# Swaps in a minibinder against a Spy/CpxP family chaperone

The target is a Spy/CpxP family protein refolding chaperone from the Vibrio harveyi group.

Target sequence: MKRYFFTLLLSLANYQALADTPNNLPTQPTQTQNAPKPFGLDDINDSQLKKMANIRKQYMTQMNAKQPAIEDIQKDTKEWETLLKAPSFDEAKARVFLQKMANQQLEIELLQAKADNATYNVLTQKQKDVLAKRRQENK

Starting binder: SISPFAFRFALFFLFQYFINRLRGASEYIYYAYAAKEANDDDDDDDDSEELKELIRMLFDLFEEFIKVLKELIKEFRSD

Folding the sequences together gives this model.
């Protein structure tokens, strides 16, 4: 069972190599299994990859700590049901409730953006320049 | 039991909860796997066990999601 899931995960890891499959037929003459290549760069070294993995581990831990518990979701659902079953709809109270939900996800997206920024900044300036050049050539 | 509108709301936030956790875990696994492949010369059994534990975390997340979803469906159906 876990072996089948591991096979699926490896297939997803190869997804980046297949992103432009209809238009990228012969980029390599021999078919090889592609290891993950962050940013599509060939020169990211082992030390950089370990730093990137540590950044993502830290983000995962922080995000998990900020998410509501399952019990809180159930409580929030009952609060929403009370608003929906009221004889008239209290829009002000509904707005406060919905704003709270949106703010919870906002904080998670901010953590994601900080992790993305930190991951990108593990790259050397030379590597960043290669990415900028590729973007300019793909206009 | 809960109304159809409350059920839809609960389902939306349950999916959001699961997606957030899955995204965090899968992004970590992606870079951890990339680091393992780059360090091929140092064949350490600890690296293999760490990757297996990370994949188990994804299975556990999926099992938790299915369990909670089943409980939510029971609440929706019960009067």
């Amino acid at each position: 069972m876990k072996r089948y899931f591991f096979t699926l995960l490896l297939s997803l890891a190869n997804y980046q190599a297949l992103a432009d499959t209809p238009n990228n037929l012969p980029t390599q003459p021999t078919q090889t299994q592609n290891a993950p290549k962050p940013f599509g760069l060939d020169d990211i070294n082992d030390s950089q990859l370990k730093k990137m993995a540590n950044i993502r581990k830290q983000y995962m831990t922080q995000m998990n700590a900020k998410q509501p518990a399952i019990e809180d979701i159930q409580k929030d659902t009952k609060e929403w049901e009370t608003l929906l079953k009221a004889p008239s709809f209290d829009e002000a109270k509904a707005r406060v409730f919905l704003q709270k939900m949106a703010n919870q996800q906002l904080e998670i997206e901010l953590l994601q953006a900080k992790a993305d920024n930190a991951t990108y900044n593990v790259l050397t300036q030379k590597q960043k320049d290669v990415l900028a050049k590729r973007r300019q050539e793909n206009k | 039991s809960i109304s159809p509108f409350a059920f839809r709301f609960a389902l939306f936030f349950l999916f959001q909860y699961f997606i957030n956790r899955l995204r965090g875990a899968s992004e970590y696994i992606y870079y951890a796997y990339a680091a393992k492949e780059a360090n091929d010369d140092d064949d350490d059994d600890d690296d293999s066990e760490e990757l297996k534990e990370l994949i188990r975390m994804l299975f556990d997340l999926f099992e938790e999601f299915i369990k909670v979803l089943k409980e939510l469906i029971k609440e929706f159906r019960s009067d």

All structures and outcomes here are predictions from a structural model, plausible but untested by experiment.

## Variant 1: p.Ile29Val/p.Ala32Pro

What happens when the binder's first helix takes valine and proline?

Result: The variant ranks far worse than the starting design. Binder Ile29 has no lasting target contact and Ala32 only grazes target Ala53, yet after the swaps no reliable binding arrangement emerges. Proline lacks the backbone NH that a helix needs, making it the likely cause, though it is not tested alone.

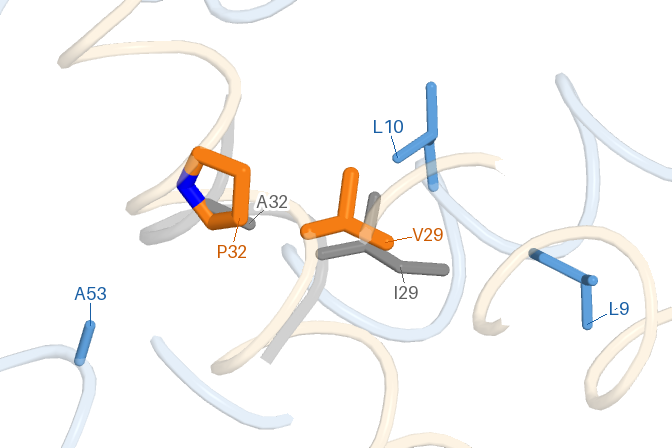
The p.Ile29Val/p.Ala32Pro swaps near target Leu9, Leu10 and Ala53, with old side chains gray, new ones orange and target residues blue. In every panel, a dashed line is a polar contact in that particular model; only those that persist from model to model count as bonds in the text.

## Variant 2: p.Phe13Thr/p.Tyr31Phe

How does the binder respond to losing one ring and another ring's hydroxyl?

Result: The pair is predicted to be harmless, and the start remains the running best. Binder position 13 trades target Met101 for Ile73. Phe31 keeps the tyrosine's contacts with target Pro38, Met52, Ala53, Arg56 and Thr119, suggesting that the hydroxyl adds little.

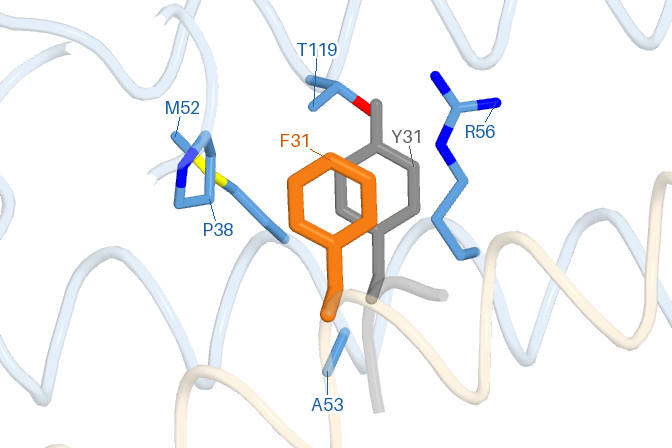
The p.Tyr31Phe swap among target Pro38, Met52, Ala53, Arg56 and Thr119.

## Variant 3: p.Glu37Arg/p.Phe59Met

What follows from a charge reversal and a flexible replacement for a ring?

Result: The ranking hardly moves, and neither swap is kept. Binder position 37 rests against target Ala35 with either charge. In the second helix, Met59 reaches target Phe6, whereas Phe59 only brushes target Met1.

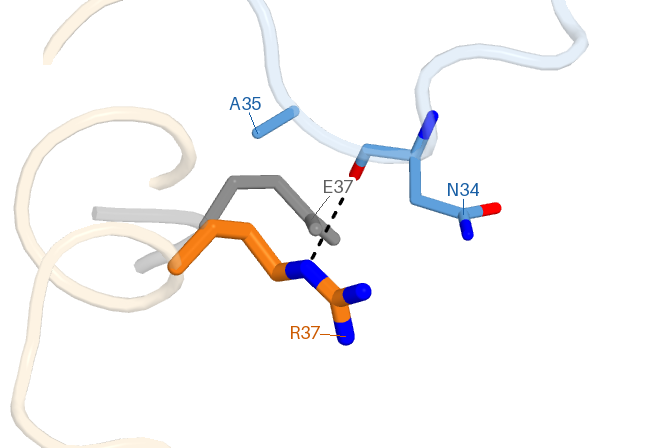
The p.Glu37Arg swap beside target Asn34 and Ala35.

## Variant 4: p.Arg21Lys/p.Phe59Lys

What do two lysines do?

Result: They are predicted to be harmless, but are not adopted. Binder Lys21 preserves arginine's positive charge and its packing against target Met63, adding a hydrogen bond to target Asn64. Lys59 finds no regular partner, but the phenylalanine has little contact to lose.

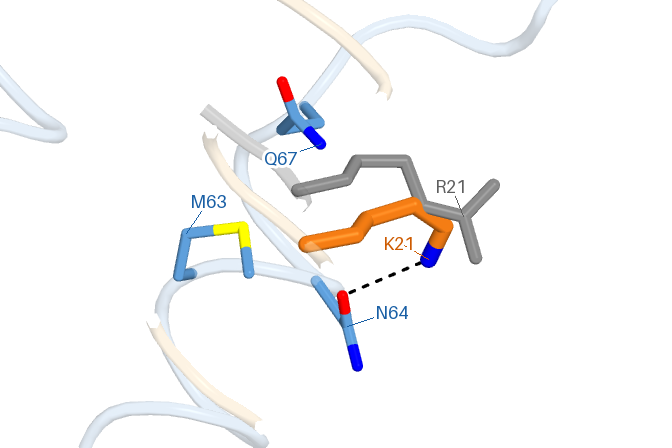
The p.Arg21Lys swap near target Met63, Asn64 and Gln67.

## Variant 5: p.Ala10Glu/p.Asn39Ser

How does the binder fare with an added acid and a smaller polar residue?

Result: It is expected to be a stronger binder and becomes the running best, carrying both swaps forward. Where binder Ala10 simply touches target Thr77, the longer Glu10 hydrogen-bonds to it and also reaches target Gln74. Ser39 largely withdraws from target Asp46. Elsewhere, binder Leu14 and Phe18 meet target Ile73 and Ile70, respectively, and Ser3 gains a hydrogen bond to target Glu81. These additions may explain the gain, but neither swap is isolated.

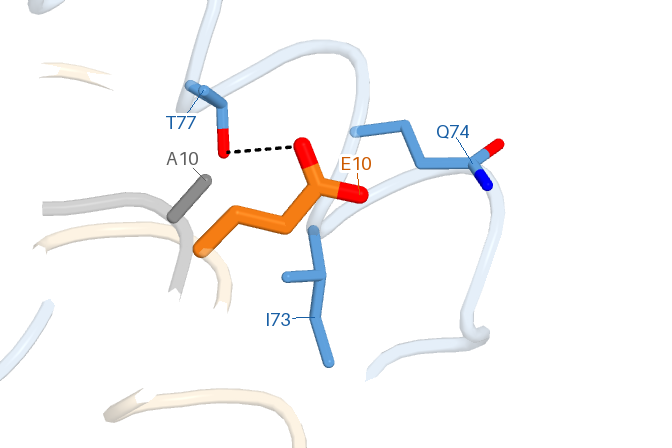
The p.Ala10Glu swap near target Ile73, Gln74 and Thr77.

## Variant 6: p.Gly24Ala/p.Ala25Leu/p.Ser26Gly/p.Leu58Ala

What comes of enlarging two side chains and trimming two others?

Result: This variant ranks better, and all four swaps enter the running best. Binder positions 24 and 25 previously just skim target Met60. Now both pack against it, and Ala24 also meets target Tyr59. Gly26 gives up target Leu12, Ala58 moves from target Leu9 to Phe5, and binder Glu10 loses its hydrogen bond to target Thr77. Fuller nonpolar packing around Met60 is a plausible explanation, although the credit belongs to the set.

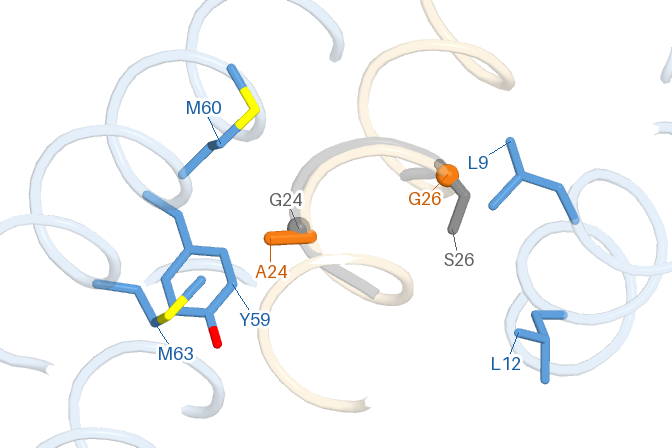
The p.Gly24Ala/p.Ser26Gly swaps near target Leu9, Leu12, Tyr59, Met60 and Met63.

## Variant 7: p.Glu10Asp/p.Asn20Asp

What is the effect of aspartate at both positions?

Result: The pair is predicted to be harmful and is dropped. Binder Asp10 stays on target Thr77 and hydrogen-bonds to it. Asp20 retains asparagine's hydrogen bond to target Gln105, but loses the one to Gln67 and the packing against Ile108. It also brings negative charge near target Glu109, whose salt bridge with binder Arg23 disappears. Repulsion there is a likely contributor.

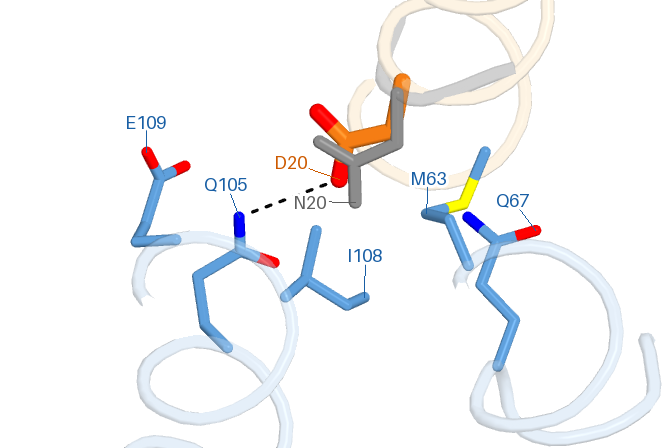
The p.Asn20Asp swap among target Met63, Gln67, Gln105, Ile108 and Glu109.

## Variant 8: p.Phe12Arg/p.Phe13Met/p.Tyr17Thr/p.Gly26Val

What if three rings and a glycine are replaced together?

Result: The variant ranks about level with the running best, which stands. Binder Met13 keeps target Met101 and adds Ile73. Thr17 still touches target Gln67, but loses tyrosine's backbone hydrogen bond there and its packing against Ile70 and Ile73. Arg12 and Val26 make no lasting target contacts. Methionine may partly compensate for the lost tyrosine.

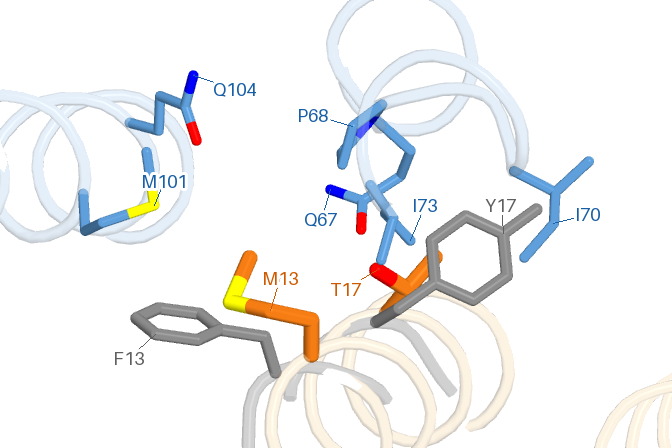
The p.Phe13Met/p.Tyr17Thr swaps near target Gln67, Ile70, Ile73 and Met101.

## Variant 9: p.Ala6Arg/p.Phe13Met/p.Glu27Asn/p.Phe62Arg

How do two arginines, a methionine and an amide fare together?

Result: The set is predicted to be harmless and is not kept. Binder Arg6 retains target Glu81, reaches Lys78 and hydrogen-bonds to Thr77. Met13 again adds target Ile73, and position 62 stays against target Phe5. Asn27 forfeits glutamate's salt bridge to target Arg56 and hydrogen bond to Gln112, but removes a negative charge near Asp116. Gains and losses may cancel.

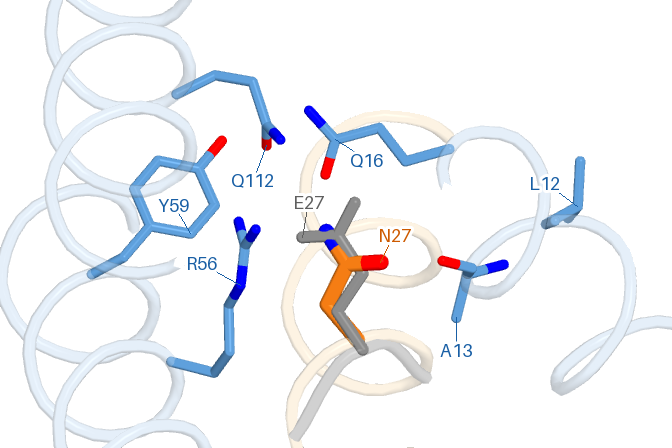
The p.Glu27Asn swap near target Ala13, Arg56 and Gln112.

## Variant 10: p.Ala58Leu/p.Val68Asn

What happens when the second helix regains its leucine and takes an asparagine?

Result: The ranking is essentially unchanged, as is the running best. Binder Leu58 returns from target Phe5 to Leu9, and Asn68 touches target Ile70 as valine does. This suggests that Ala58 is not the main source of variant 6's gain.

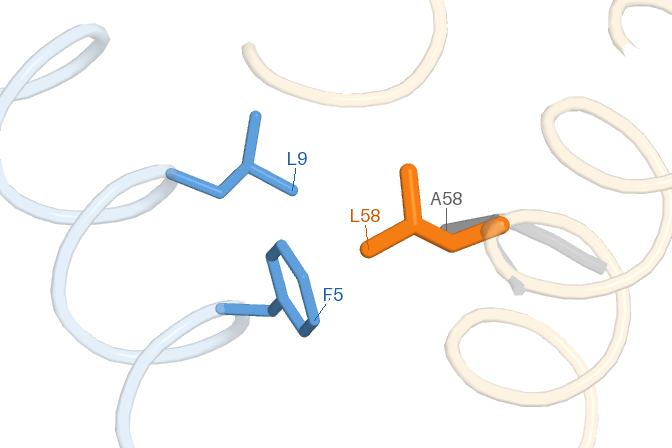
The p.Ala58Leu swap beside target Phe5 and Leu9.

## Variant 11: p.Phe13Asp/p.Phe18Met/p.Arg21Leu/p.Ala58Val

How does an acid combine with three nonpolar swaps?

Result: The variant is expected to be a much weaker binder and is discarded. Binder Asp13 abandons target Met101 and sits near the similarly charged target Asp76. Met18 loses target Ile70, as do binder Leu14 and Tyr17. Leu21 keeps target Met63 and adds Asn64, while Val58 loses target Phe5. Since variants with threonine or methionine at 13 hold their rank, the charge is a leading suspect.

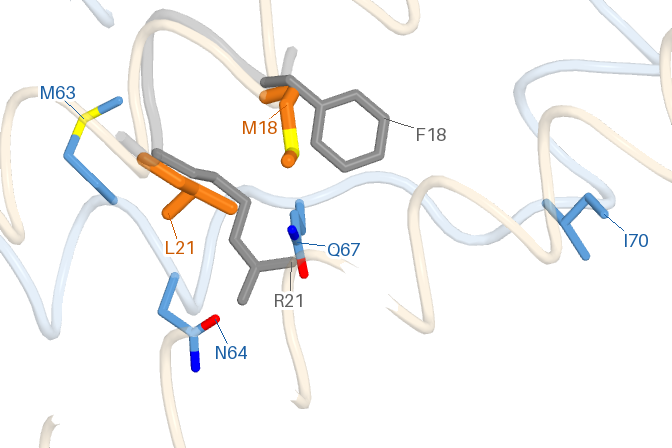
The p.Phe18Met/p.Arg21Leu swaps near target Met63, Asn64, Gln67 and Ile70.

## Variant 12: p.Phe13Asp/p.Arg21Ile/p.Arg23Tyr/p.Ala34Leu

What does the same aspartate do in different company?

Result: This set is predicted to be very harmful and is also rejected. Binder Asp13 again lies near target Asp76, and the binder shifts position. Tyr23 loses arginine's salt bridge to target Glu109 and hydrogen bond to Gln112. Ile21 spreads from target Met63 to Asn64 and Gln67, and Leu34 trades target Pro36 for Pro38. Asp13 looks costly, but both variants containing it also remove Arg21, so the blame remains uncertain.

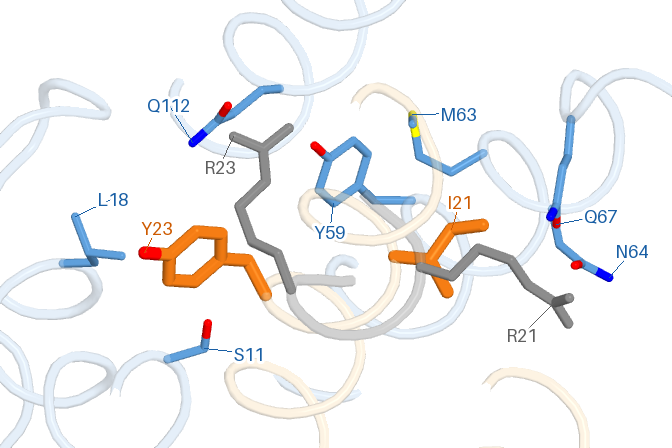
The p.Arg21Ile/p.Arg23Tyr swaps near target Met63, Asn64, Gln67 and Gln112.

## Variant 13: p.Glu27Asp/p.Phe62Ile

What comes of a shorter acid and a branched replacement for a ring?

Result: These swaps rank about even with the running best and are left behind. Binder Asp27 preserves the salt bridge to target Arg56 and hydrogen bond to Gln112. Ile62 keeps target Phe5 and adds Leu9. Similar chemistry appears to serve equally well at both sites.

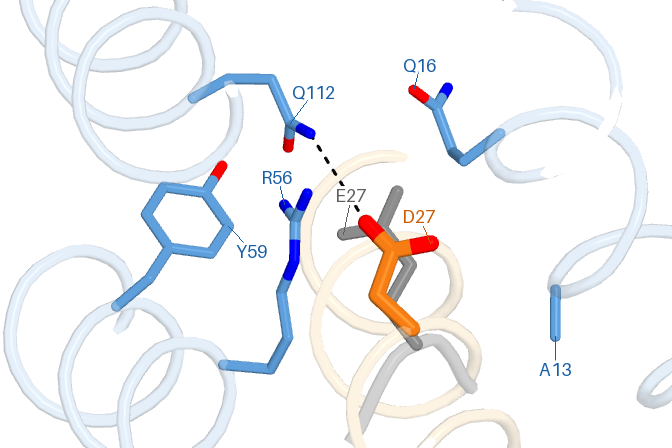
The p.Glu27Asp swap near target Gln16, Arg56 and Gln112.

## Variant 14: p.Glu50Asn/p.Phe62Arg

How does the second helix respond to an amide and an arginine?

Result: The pair is predicted to be harmless, leaving the running best in place. Binder position 50 loses a faint contact with target Lys57. Arg62 leaves target Phe5 and only grazes Gln16, while binder Ile55 loses target Phe6. This helix's contacts seem to contribute little.

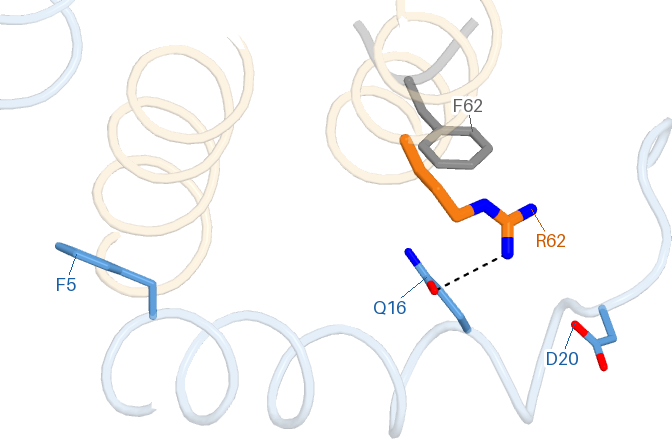
The p.Phe62Arg swap near target Phe5, Gln16 and Asp20.

## Variant 15: p.Ala6Ser/p.Leu25Phe

What do an added hydroxyl and an added ring do?

Result: The variant ranks worse, so neither swap is kept. Binder Ser6 gains a hydrogen bond to target Glu81, but binder Ser3 loses its hydrogen bonds to that residue. Phe25 packs against target Met60, as leucine does. The serines may compete, or the rigid ring may fit less well; the contacts do not settle it.

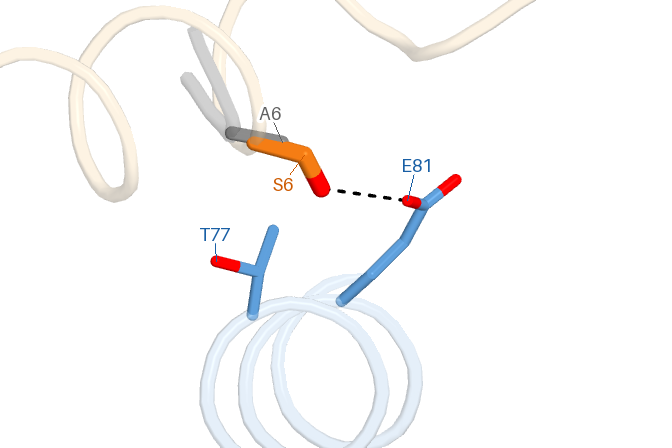
The p.Ala6Ser swap beside target Thr77 and Glu81.

## Variant 16: p.Phe5Tyr/p.Tyr17Phe

What if one ring gains a hydroxyl and another loses one?

Result: No real change in binding is expected, and the running best stays. Binder Tyr5 remains against target Leu84. Phe17 keeps its packing against target Gln67, Ile70 and Ile73, along with the hydrogen bond to Gln67, which involves backbone and needs no hydroxyl.

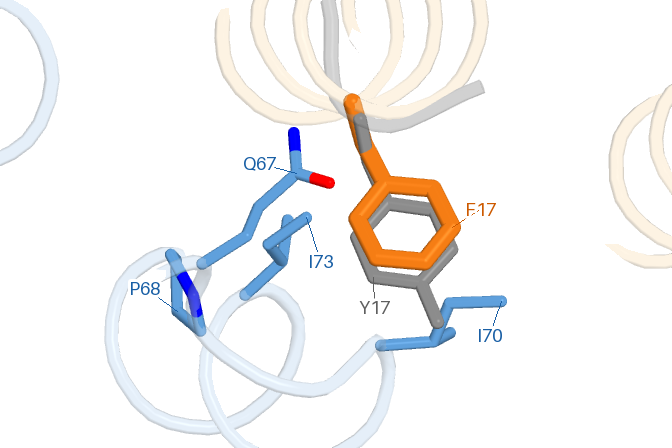
The p.Tyr17Phe swap among target Gln67, Pro68, Ile70 and Ile73.

## The overall best design

Variant 6 is the overall best. It carries p.Ala10Glu/p.Gly24Ala/p.Ala25Leu/p.Ser26Gly/p.Asn39Ser/p.Leu58Ala, ranks better than the start and has a confidently predicted interface.

Final binder: SISPFAFRFELFFLFQYFINRLRALGEYIYYAYAAKEASDDDDDDDDSEELKELIRMAFDLFEEFIKVLKELIKEFRSD

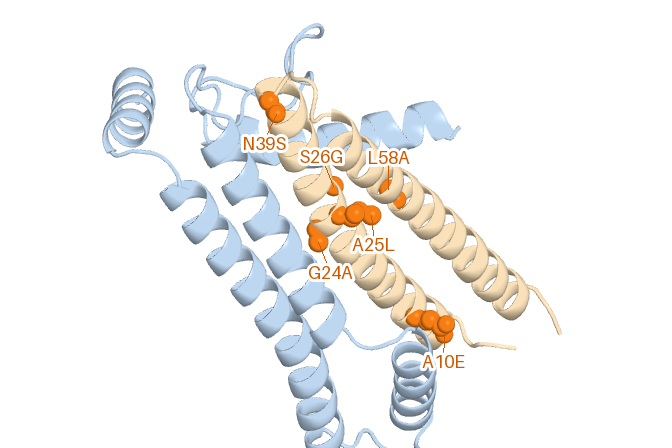
The whole final complex, with the target pale blue, the binder pale orange and side chains that differ from the start as orange spheres.

## What this target wants from a binder

The predictions favor an unbroken first helix carrying most of the interface. Nonpolar packing runs along it: binder Phe9 meets target Trp80 and Phe97, Leu14 and Phe18 meet target Ile70, and Ala24, Leu25 and Tyr28 surround target Met60. Position 31 suits either tyrosine or phenylalanine against target Pro38, Met52 and Arg56. Position 17 accepts both rings and, in one combination, threonine.

Among the binder's polar positions, the favored pattern is Glu10 at target Thr77, neutral Asn20 between target Gln67 and Gln105, and Arg23 paired with target Glu109. Position 21 takes arginine or lysine. Either acid at 27 pairs with target Arg56, though asparagine is also tolerated. The tested second-helix positions are generally permissive.

The predictions disfavor proline at binder position 32, negative charge at 13 near target Asp76 or at 20 near target Glu109, and Ser6 combined with Phe25. Each of these warnings is inferred from swaps made together.